The binder covered a largely helical surface of a DUF3253 domain-containing protein from Hyphomicrobiales, together with the protein's amino terminus and a short loop.

Target sequence: MADDALIETTLLDLVAERGAGKTVCPSEVARALGGPHPDGWGPLMQPVRRVAVRLAKAGRIAILRKGRPVDPDDFRGIYRLGPPASGPGSQSGV

Starting antibody Fv: VH: EVQLVQSGAEVKKPGSSVKVSCKASGGTFRSYTISWVRQAPGQGLEWMGGIYLSDGTTNYAQKFQGRVTITADESTSTAYMELSSLRSEDTAVYYCARGDQLQHLYFDSWGQGTLVTVSS VL: NFMLTQPHSVSESPGKTVTISCTRSSGGPIGTHLYWYQQRPGSAPTTVIYRASNRPSGVPDRFSGSIDSSSNSASLTISGLKTEDEADYYCQSVDLLTQGRVFGGGTKLTVL

A model of the two together, with the target as the first chain:
């Protein structure tokens, strides 16, 4: 099993590298750890989701569907990973 | 306990190929990646490419694309690196290195190195 | 693809502290996938720091690693220098999209 700490580090690094206003597919996190072949990265998709949910609940990332943040406890289907919603002093409420 | 044992030193002529082996003992072979890293005399470490032992997929550094081929044989627990069209600047010590992609993204074990000398 | 830049050499006296830097050139922030290797003459490298600040079992706690986001760099710090610390030190990162490994140019540490 992949170490959750390793998944977290990889996920956060990819989100930071991608930059503000852009998103990361969870399969990019899985491929960075399990390699390019689906047999290697496919089994990592569930652990990646678990770590993403934990990070989103902690306010360290956002889970997005169709460009909009979703409830980390209640979402289905295709999702993206992005930086957390900005606090005070961020771009106005759009 | 895992050990990586490489084949012995080689002397090659320009234009030829070399194939270096790396036998892994101990551990579960399919759980790892094997990378090849070279070091020219007095120079730094240079990653050449690697192979996922679970499925045999490879990735290569752009500099070596087209000249390097990395393979593995699970039945003998051995990985191979073949470098073709050798030139004098390919003179280096060639290391194999193991990484567990599911635990960490670094090399946790290294072979002893194989000196390849390319000379006329 | 990006580059990691290290000072070519550093030196310091036994008992003192040295810091070796590793700076990512461009193409994004330095991440926490930052690893340090020690290579003594004639030997294969060994890992002294993984994921920016963690020590493998058996590495003395006088070896430490850190990230400085403002300078886009990582540092290896060796306190209480011993003559056995004289070696070449390499940083390494990972291109997370291609899984290519990128090494810094290496730093020769001399302990005088």
């Amino acid at each position: 099993m992949a170490d959750d700490a390793l998944i977290e580090t990889t996920l956060l690094d990819l989100v930071a590298e991608r930059g503000a206003g852009k998103t990361v597919c969870p399969s990019e996190v899985a491929r960075a750890l399990g390699g390019p072949h689906p047999d290697g990265w496919g089994p990592l998709m569930q652990p990646v989701r678990r770590v993403a949910v934990r990070l989103a609940k902690a306010g360290r990332i956002a889970i997005l569907r169709k460009g909009r943040p979703v409830d980390p406890d209640d979402f289905r289907g295709i999702y993206r990973l992005g930086p957390p919603a900005s606090g005070p002093g961020s771009q106005s409420g759009v | 306990e895992v050990q990586l044992v490489q084949s012995g030193a080689e002397v090659k002529k320009p234009g030829s190929s070399v194939k270096v082996s790396c036998k892994a003992s101990g551990g579960t072979f399919r759980s790892y990646t094997i990378s090849w890293v070279r070091q020219a005399p007095g120079q730094g470490l240079e990653w050449m490419g690697g192979i996922y032992l679970s499925d045999g997929t490879t990735n290569y550094a752009q500099k070596f694309q087209g000249r390097v081929t990395i393979t593995a044989d699970e039945s003998t627990s051995t990985a191979y690196m073949e470098l073709s069209s050798l030139r004098s600047e390919d003179t280096a010590v060639y290391y194999c290195a193991r990484g567990d992609q599911l635990q960490h993204l670094y090399f946790d074990s290294w072979g002893q190195g194989t000196l390849v000398t390319v000379s006329s | 693809n990006f580059m990691l830049t290290q000072p070519h050499s550093v030196s310091e006296s036994p008992g003192k502290t040295v810091t070796i830097s590793c700076t990512r050139s461009s193409g994004g922030p330095i991440g926490t996938h930052l690893y340090w290797y020690q290579q003594r003459p004639g030997s294969a490298p060994t890992t002294v720091i993984y994921r920016a600040s963690n020590r493998p079992s058996g590495v003395p706690d006088r070896f430490s690693g850190s990230i400085d986001s403002s300078s886009n760099s990582a540092s290896l710090t060796i306190s209480g220098l011993k003559t056995e610390d004289e070696a070449d030190y390499y940083c390494q990162s990972v291109d997370l999209l291609t899984q290519g490994r990128v090494f810094g140019g290496g730093t020769k540490l001399t302990v005088l």

All structures and binding effects described here came from computation, and none was measured. Numbering is sequential along each chain. Binder residues are marked heavy or light, and unmarked residues belong to the target. Each design was made from, and compared with, the best so far, called the parent sequence.

Following heavy Q103E, the complex showed impaired predicted binding. The glutamine had hydrogen-bonded to the backbone of M1. Glutamate lacks its amide donor, but the new residue could not be placed reliably, so the cause remained uncertain.

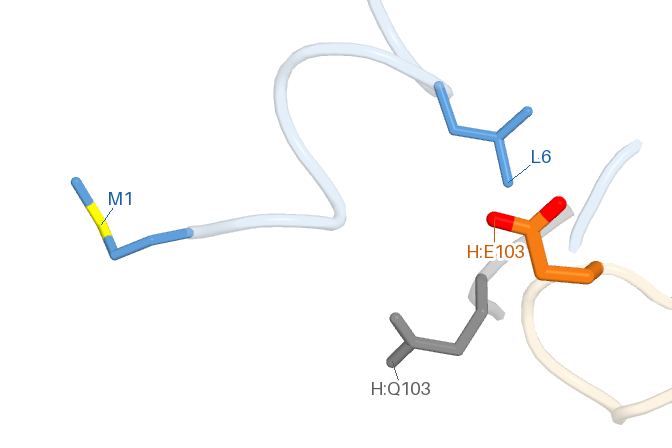
Heavy Q103E beside M1 and L6, with the old side chain gray, the new one orange and target residues blue. The close-ups each come from a single predicted structure, whose polar contacts are dashed; the text counts only contacts that most of the models share.

With heavy Q101Y, modelled binding got better. The glutamine had only grazed L33, whereas tyrosine lay against L33 and G34, and heavy Y52 gained a hydrogen bond to the L33 backbone while losing P36. A flat ring plausibly suited the backbone left accessible by glycine. This became the parent sequence.

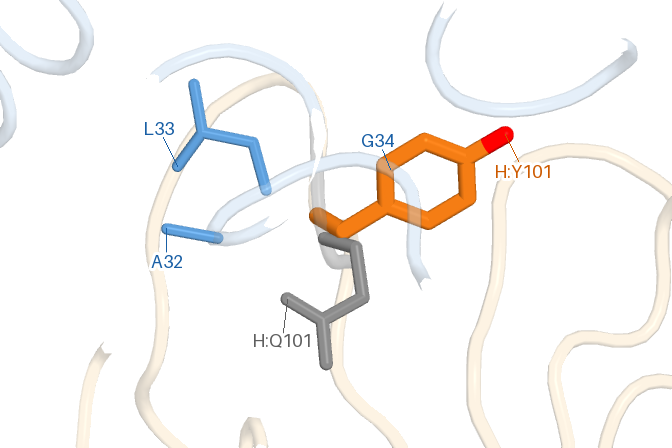
Heavy Q101Y with target A32, L33 and G34.

For heavy Y52W + L102I, the computed verdict was a large loss. Tryptophan reached P36 but gave up the tyrosine's hydrogen bonds to the backbone of L33 and G35. Isoleucine kept the leucine's contacts and added M1, while heavy Q103 lost its bond to that residue.

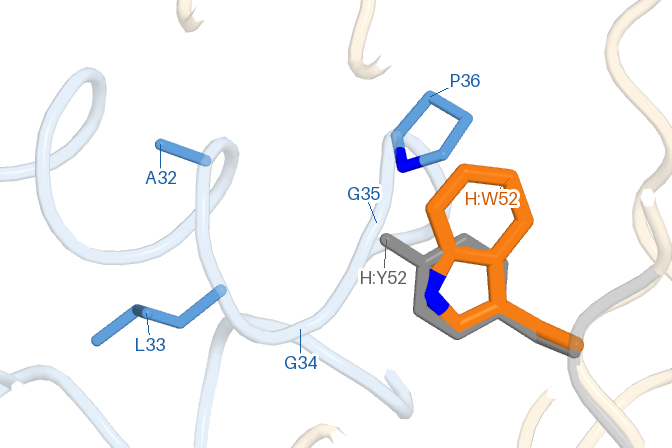
Heavy Y52W along the target stretch from A32 to P36.

Heavy Y52W alone was predicted to bind far worse than the parent sequence. The ring rested on G35 and P36, again without either hydrogen bond. Tryptophan was therefore enough to cause a large loss in this background, probably because nothing compensated for the missing hydroxyl.

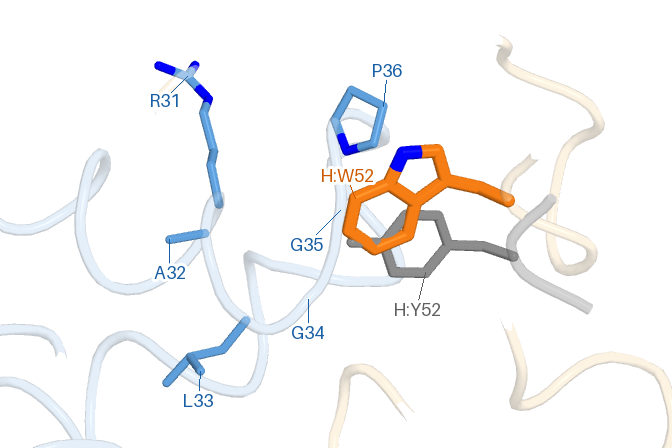
Heavy Y52W with target residues R31 through P36.

Heavy L105F underperformed the parent sequence in the prediction. Leucine had nestled against L6 and L33, while phenylalanine met A32 instead. Despite some new contacts nearby, heavy Y52 lost its bond to L33 and heavy Y101 left G34, suggesting that the larger ring disturbed its neighbours.

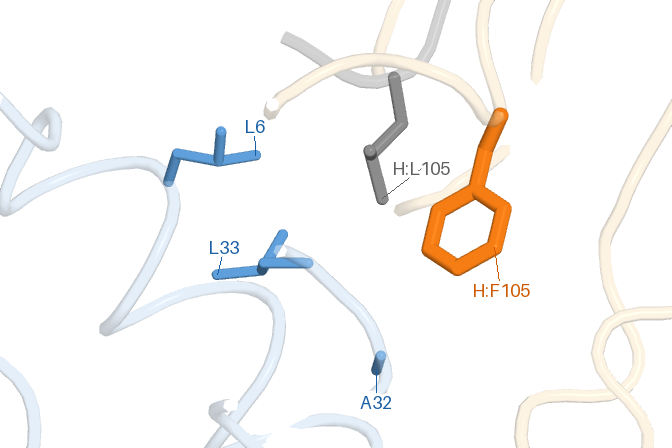
Heavy L105F among target L6, A32 and L33.

Following heavy Y52W + T57D + L105F, predicted binding was severely impaired. The tyrosine's hydrogen bonds disappeared again, and phenylalanine only brushed A32. Aspartate sat against P36 as threonine had, bringing a charge with no evident partner.

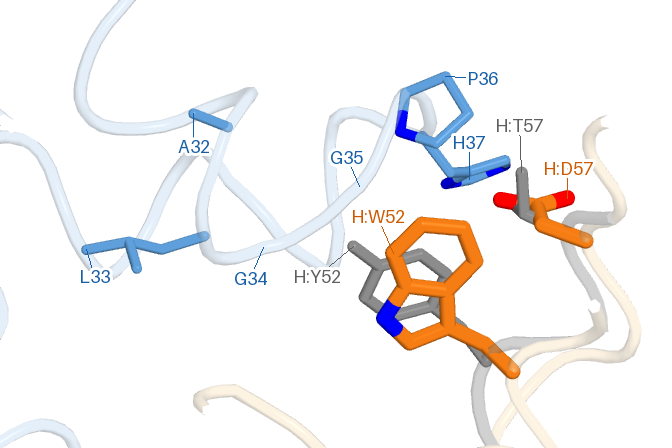
Heavy Y52W + T57D beside target A32 through H37.

When it came to heavy Y52W + heavy L105F + light D95R, modelled binding improved. Tryptophan covered G34, G35 and P36, phenylalanine skimmed A32, and arginine just reached E17, where aspartate had made no lasting contact. Heavy Y101 gained a hydrogen bond to the G40 backbone and heavy L102 gained L33 and L44, although bonds to M1 and D3 were lost.

Both heavy mutations had been unfavourable alone, so context mattered. A positive charge near acidic E17 may have helped, but light D95R was never tested separately. All three mutations were carried forward.

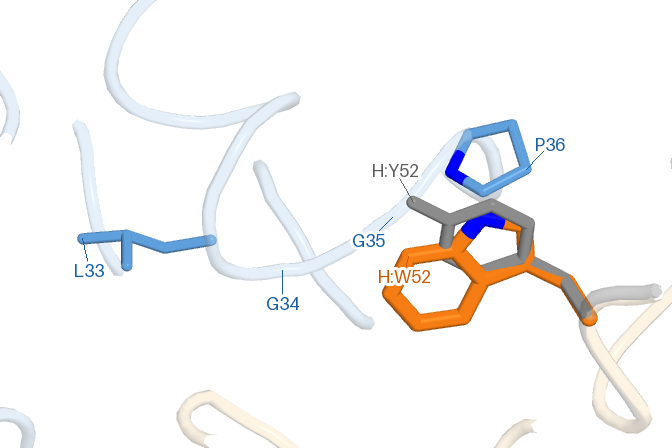
Heavy Y52W against target L33 through P36, with the old binder laid onto the new pose.

Heavy L102M + heavy Q103W + light V94L brought a large predicted loss. Methionine retained L44 but let go of A2 and L33. Tryptophan found M1 and D3, while the light-chain leucine lost valine's faint touch on E17. Heavy Y101 and heavy H104 also lost their bonds to the G40 and A32 backbones, which the new contacts apparently could not replace.

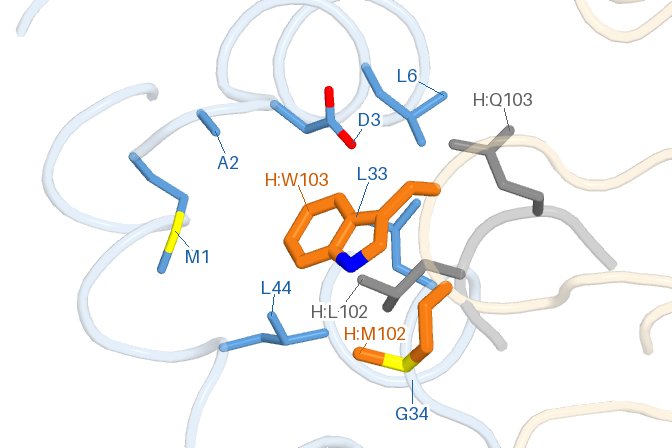
Heavy L102M + Q103W with target residues including M1, A2, D3, L33 and L44.

The computed interface for light P29N was far worse than that of the parent sequence. Proline had pressed against A16, which asparagine scarcely reached, and heavy-chain contacts with G40, L33 and L44 were lost too. Proline's rigidity may have helped set the seating of the whole binder.

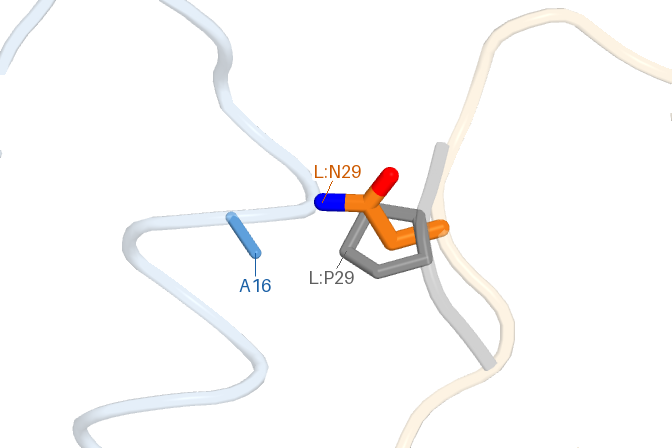
Light P29N next to target A16.

Heavy H104D + light L97V fell far behind the parent sequence in predicted binding. Histidine had bonded to the A32 backbone and leaned on L33, and aspartate did neither. Leucine had spanned L14, E17 and R18, whereas the shorter valine held no steady contact. Either loss could have mattered.

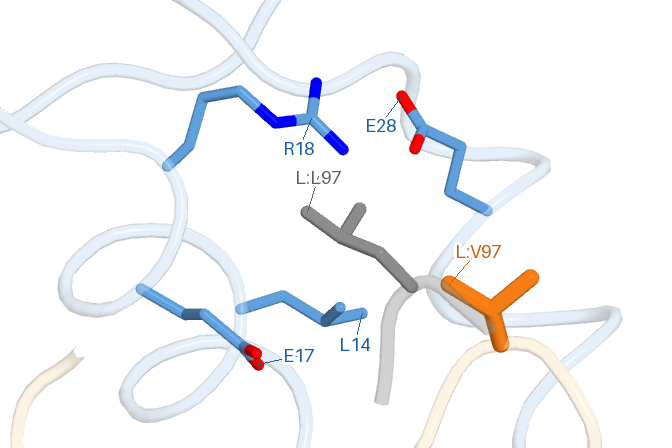
Light L97V with target L14, E17, R18 and E28.

Following heavy T57M + light P29V + light T32Y, the modelled complex bound much less well. Methionine preserved the P36 contact, but valine lost A16. Tyrosine kept the main-chain hydrogen bond to D13, which needs no particular side chain, yet lost threonine's contact with T9. Heavy L102 again came away from L33 and L44.

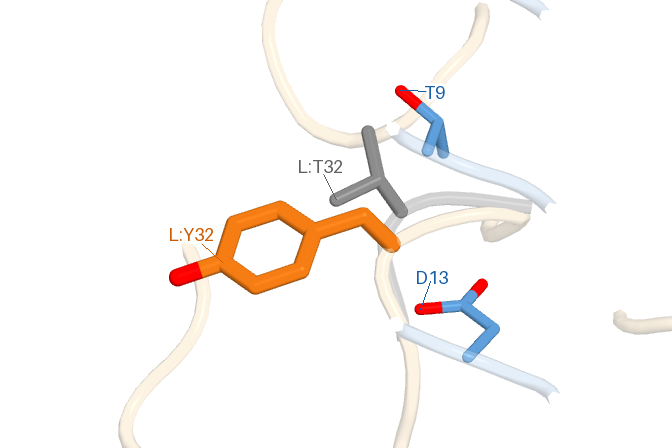
Light T32Y beside target T9 and D13.

With light V94I, predicted binding got worse. Valine had hardly touched E17 and isoleucine made no stable contact, so the local picture explained little. Heavy Y101 lost its G40 bond and heavy L102 lost L33 and L44, hinting at an indirect effect of the added bulk.

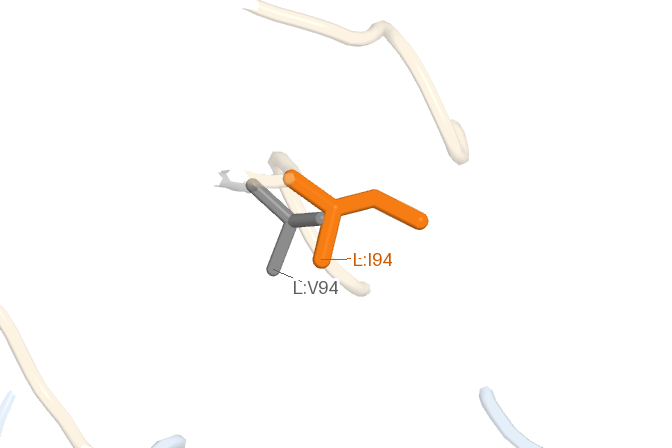
Light V94I, with no target residue near enough to draw.

The computed verdict on heavy W52S + light R51G was a large loss. Serine retained only P36 of the three residues under the tryptophan, and glycine gave up arginine's contact with L6. Heavy Y101 picked up G35 and P36 but lost its G40 bond. Shrinking both side chains probably removed too much contact surface.

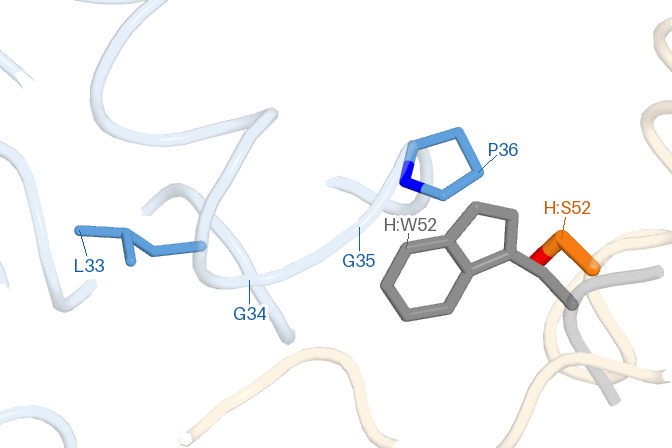
Heavy W52S facing target L33 through P36.

Heavy W52H + L102I was expected to bind far worse than the parent sequence. The smaller histidine ring reached only P36. Isoleucine kept A2 but lost L33 and L44, perhaps because it branches closer to the backbone than leucine does, giving the same atoms a different shape.

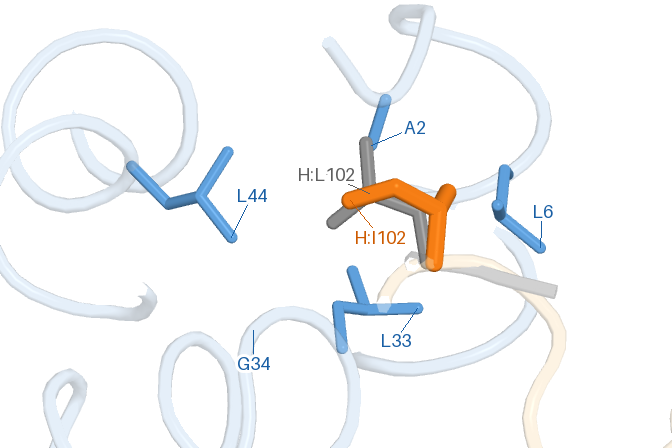
Heavy L102I among target A2, L6, L33, G34 and L44.

Heavy L102I + light L97A greatly underperformed the parent sequence in the model. Isoleucine contacted only M1, and alanine lost the leucine's hold on L14, E17 and R18, including a main-chain hydrogen bond. Each chain thus appeared to lose a hydrophobic anchor.

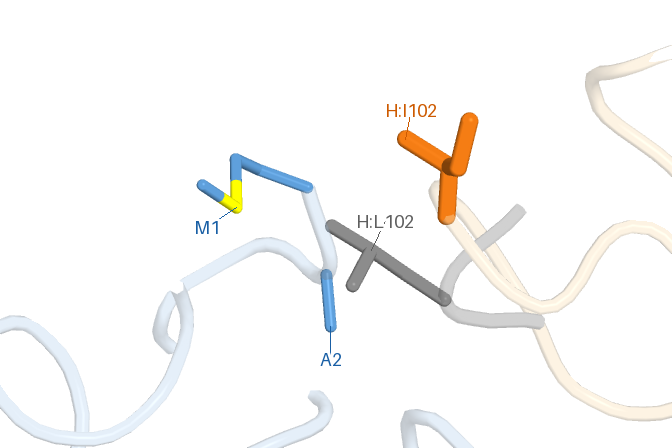
Heavy L102I near target M1 and A2, with the old binder laid onto the new pose.

Following heavy Q103E + light Q99G, the complex showed improved predicted binding. Glutamate grazed L6 as glutamine had, and glycine gave up a hydrogen bond to the R31 backbone, so neither site explained the gain directly. Elsewhere, heavy F105 settled onto A32 and L33 and light H33 onto D13, while light L96 left T10. Glycine may have let the loops adjust, but its effect was not isolated, and heavy Q103E had earlier been tested in a different background. Both mutations entered the parent sequence.

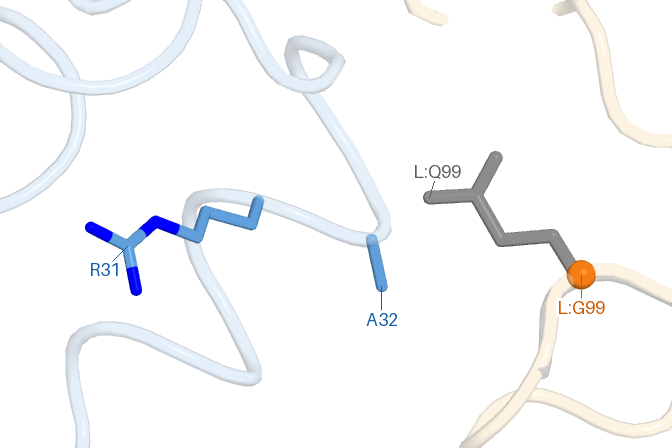
Light Q99G beside target R31 and A32.

When it came to heavy L102I + light H33F + light V94I, modelled binding got much worse. The heavy-chain isoleucine merely brushed M1 and L6, where leucine had engaged M1, A2, L33 and L44. Phenylalanine lay against L6, T9 and T10 without histidine's hydrogen bonds to T10 and D13, and the light-chain isoleucine lost touch with E17. Heavy Y101 also withdrew from G34 and G40.

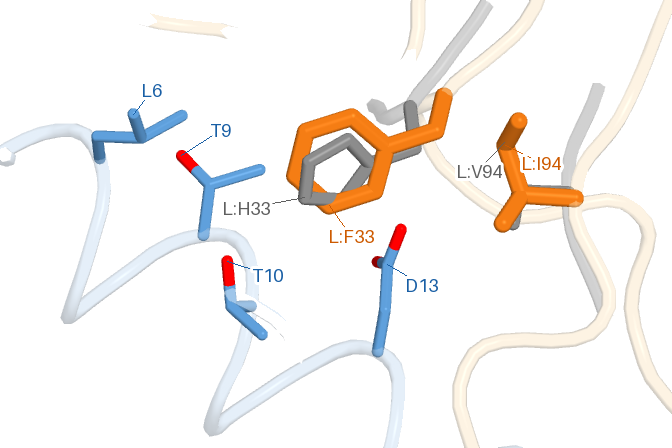
Light H33F + V94I with target L6, T9, T10 and D13.

For heavy L102N + light P29F, the predicted verdict was a loss. Asparagine hydrogen-bonded to the M1 backbone but abandoned A2, L33 and L44, a nonpolar group probably ill suited to an amide. Phenylalanine made fuller contact with A16 than proline had, while heavy Y101 again lost G34 and G40.

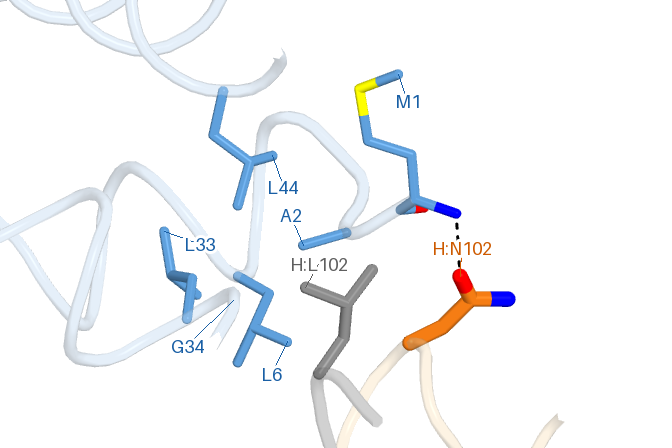
Heavy L102N with target residues including M1, A2, L33 and L44.

The best design overall carried heavy Y52W + Q101Y + Q103E + L105F and light D95R + Q99G. It was predicted to bind far better than the starting antibody, and its interface was modelled with confidence.

Final sequence: VH: EVQLVQSGAEVKKPGSSVKVSCKASGGTFRSYTISWVRQAPGQGLEWMGGIWLSDGTTNYAQKFQGRVTITADESTSTAYMELSSLRSEDTAVYYCARGDYLEHFYFDSWGQGTLVTVSS VL: NFMLTQPHSVSESPGKTVTISCTRSSGGPIGTHLYWYQQRPGSAPTTVIYRASNRPSGVPDRFSGSIDSSSNSASLTISGLKTEDEADYYCQSVRLLTGGRVFGGGTKLTVL

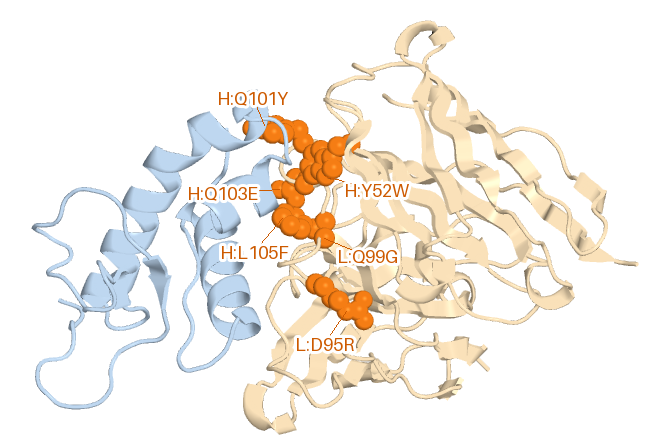
The whole final complex, with the target pale blue, the binder pale orange and side chains that differ from the start as orange spheres.

On the heavy chain, the predictions favoured aromatic rings over the target's glycine-rich stretch: heavy W52 across G34 to P36, and heavy Y101 on G34 with a hydrogen bond to G40. They favoured leucine at heavy 102, reaching L33 and L44, alongside heavy H104 bonding to the backbone of A32 and L33 and heavy F105 resting on the same pair. On the light chain, they favoured light L96 and light L97 around L14 and E17, and a hydrogen-bonding histidine at light 33 for T10 and D13. Light R95, light G99 and heavy E103 belonged to favourable combinations despite little or no direct contact.

The predictions argued against replacing heavy L102 or light P29, shortening light L97, enlarging light V94 or shrinking heavy W52, although much of that evidence came from combined mutations. Heavy W52 and heavy F105 were favoured only in designs that also held light R95, so the three are best treated as a set.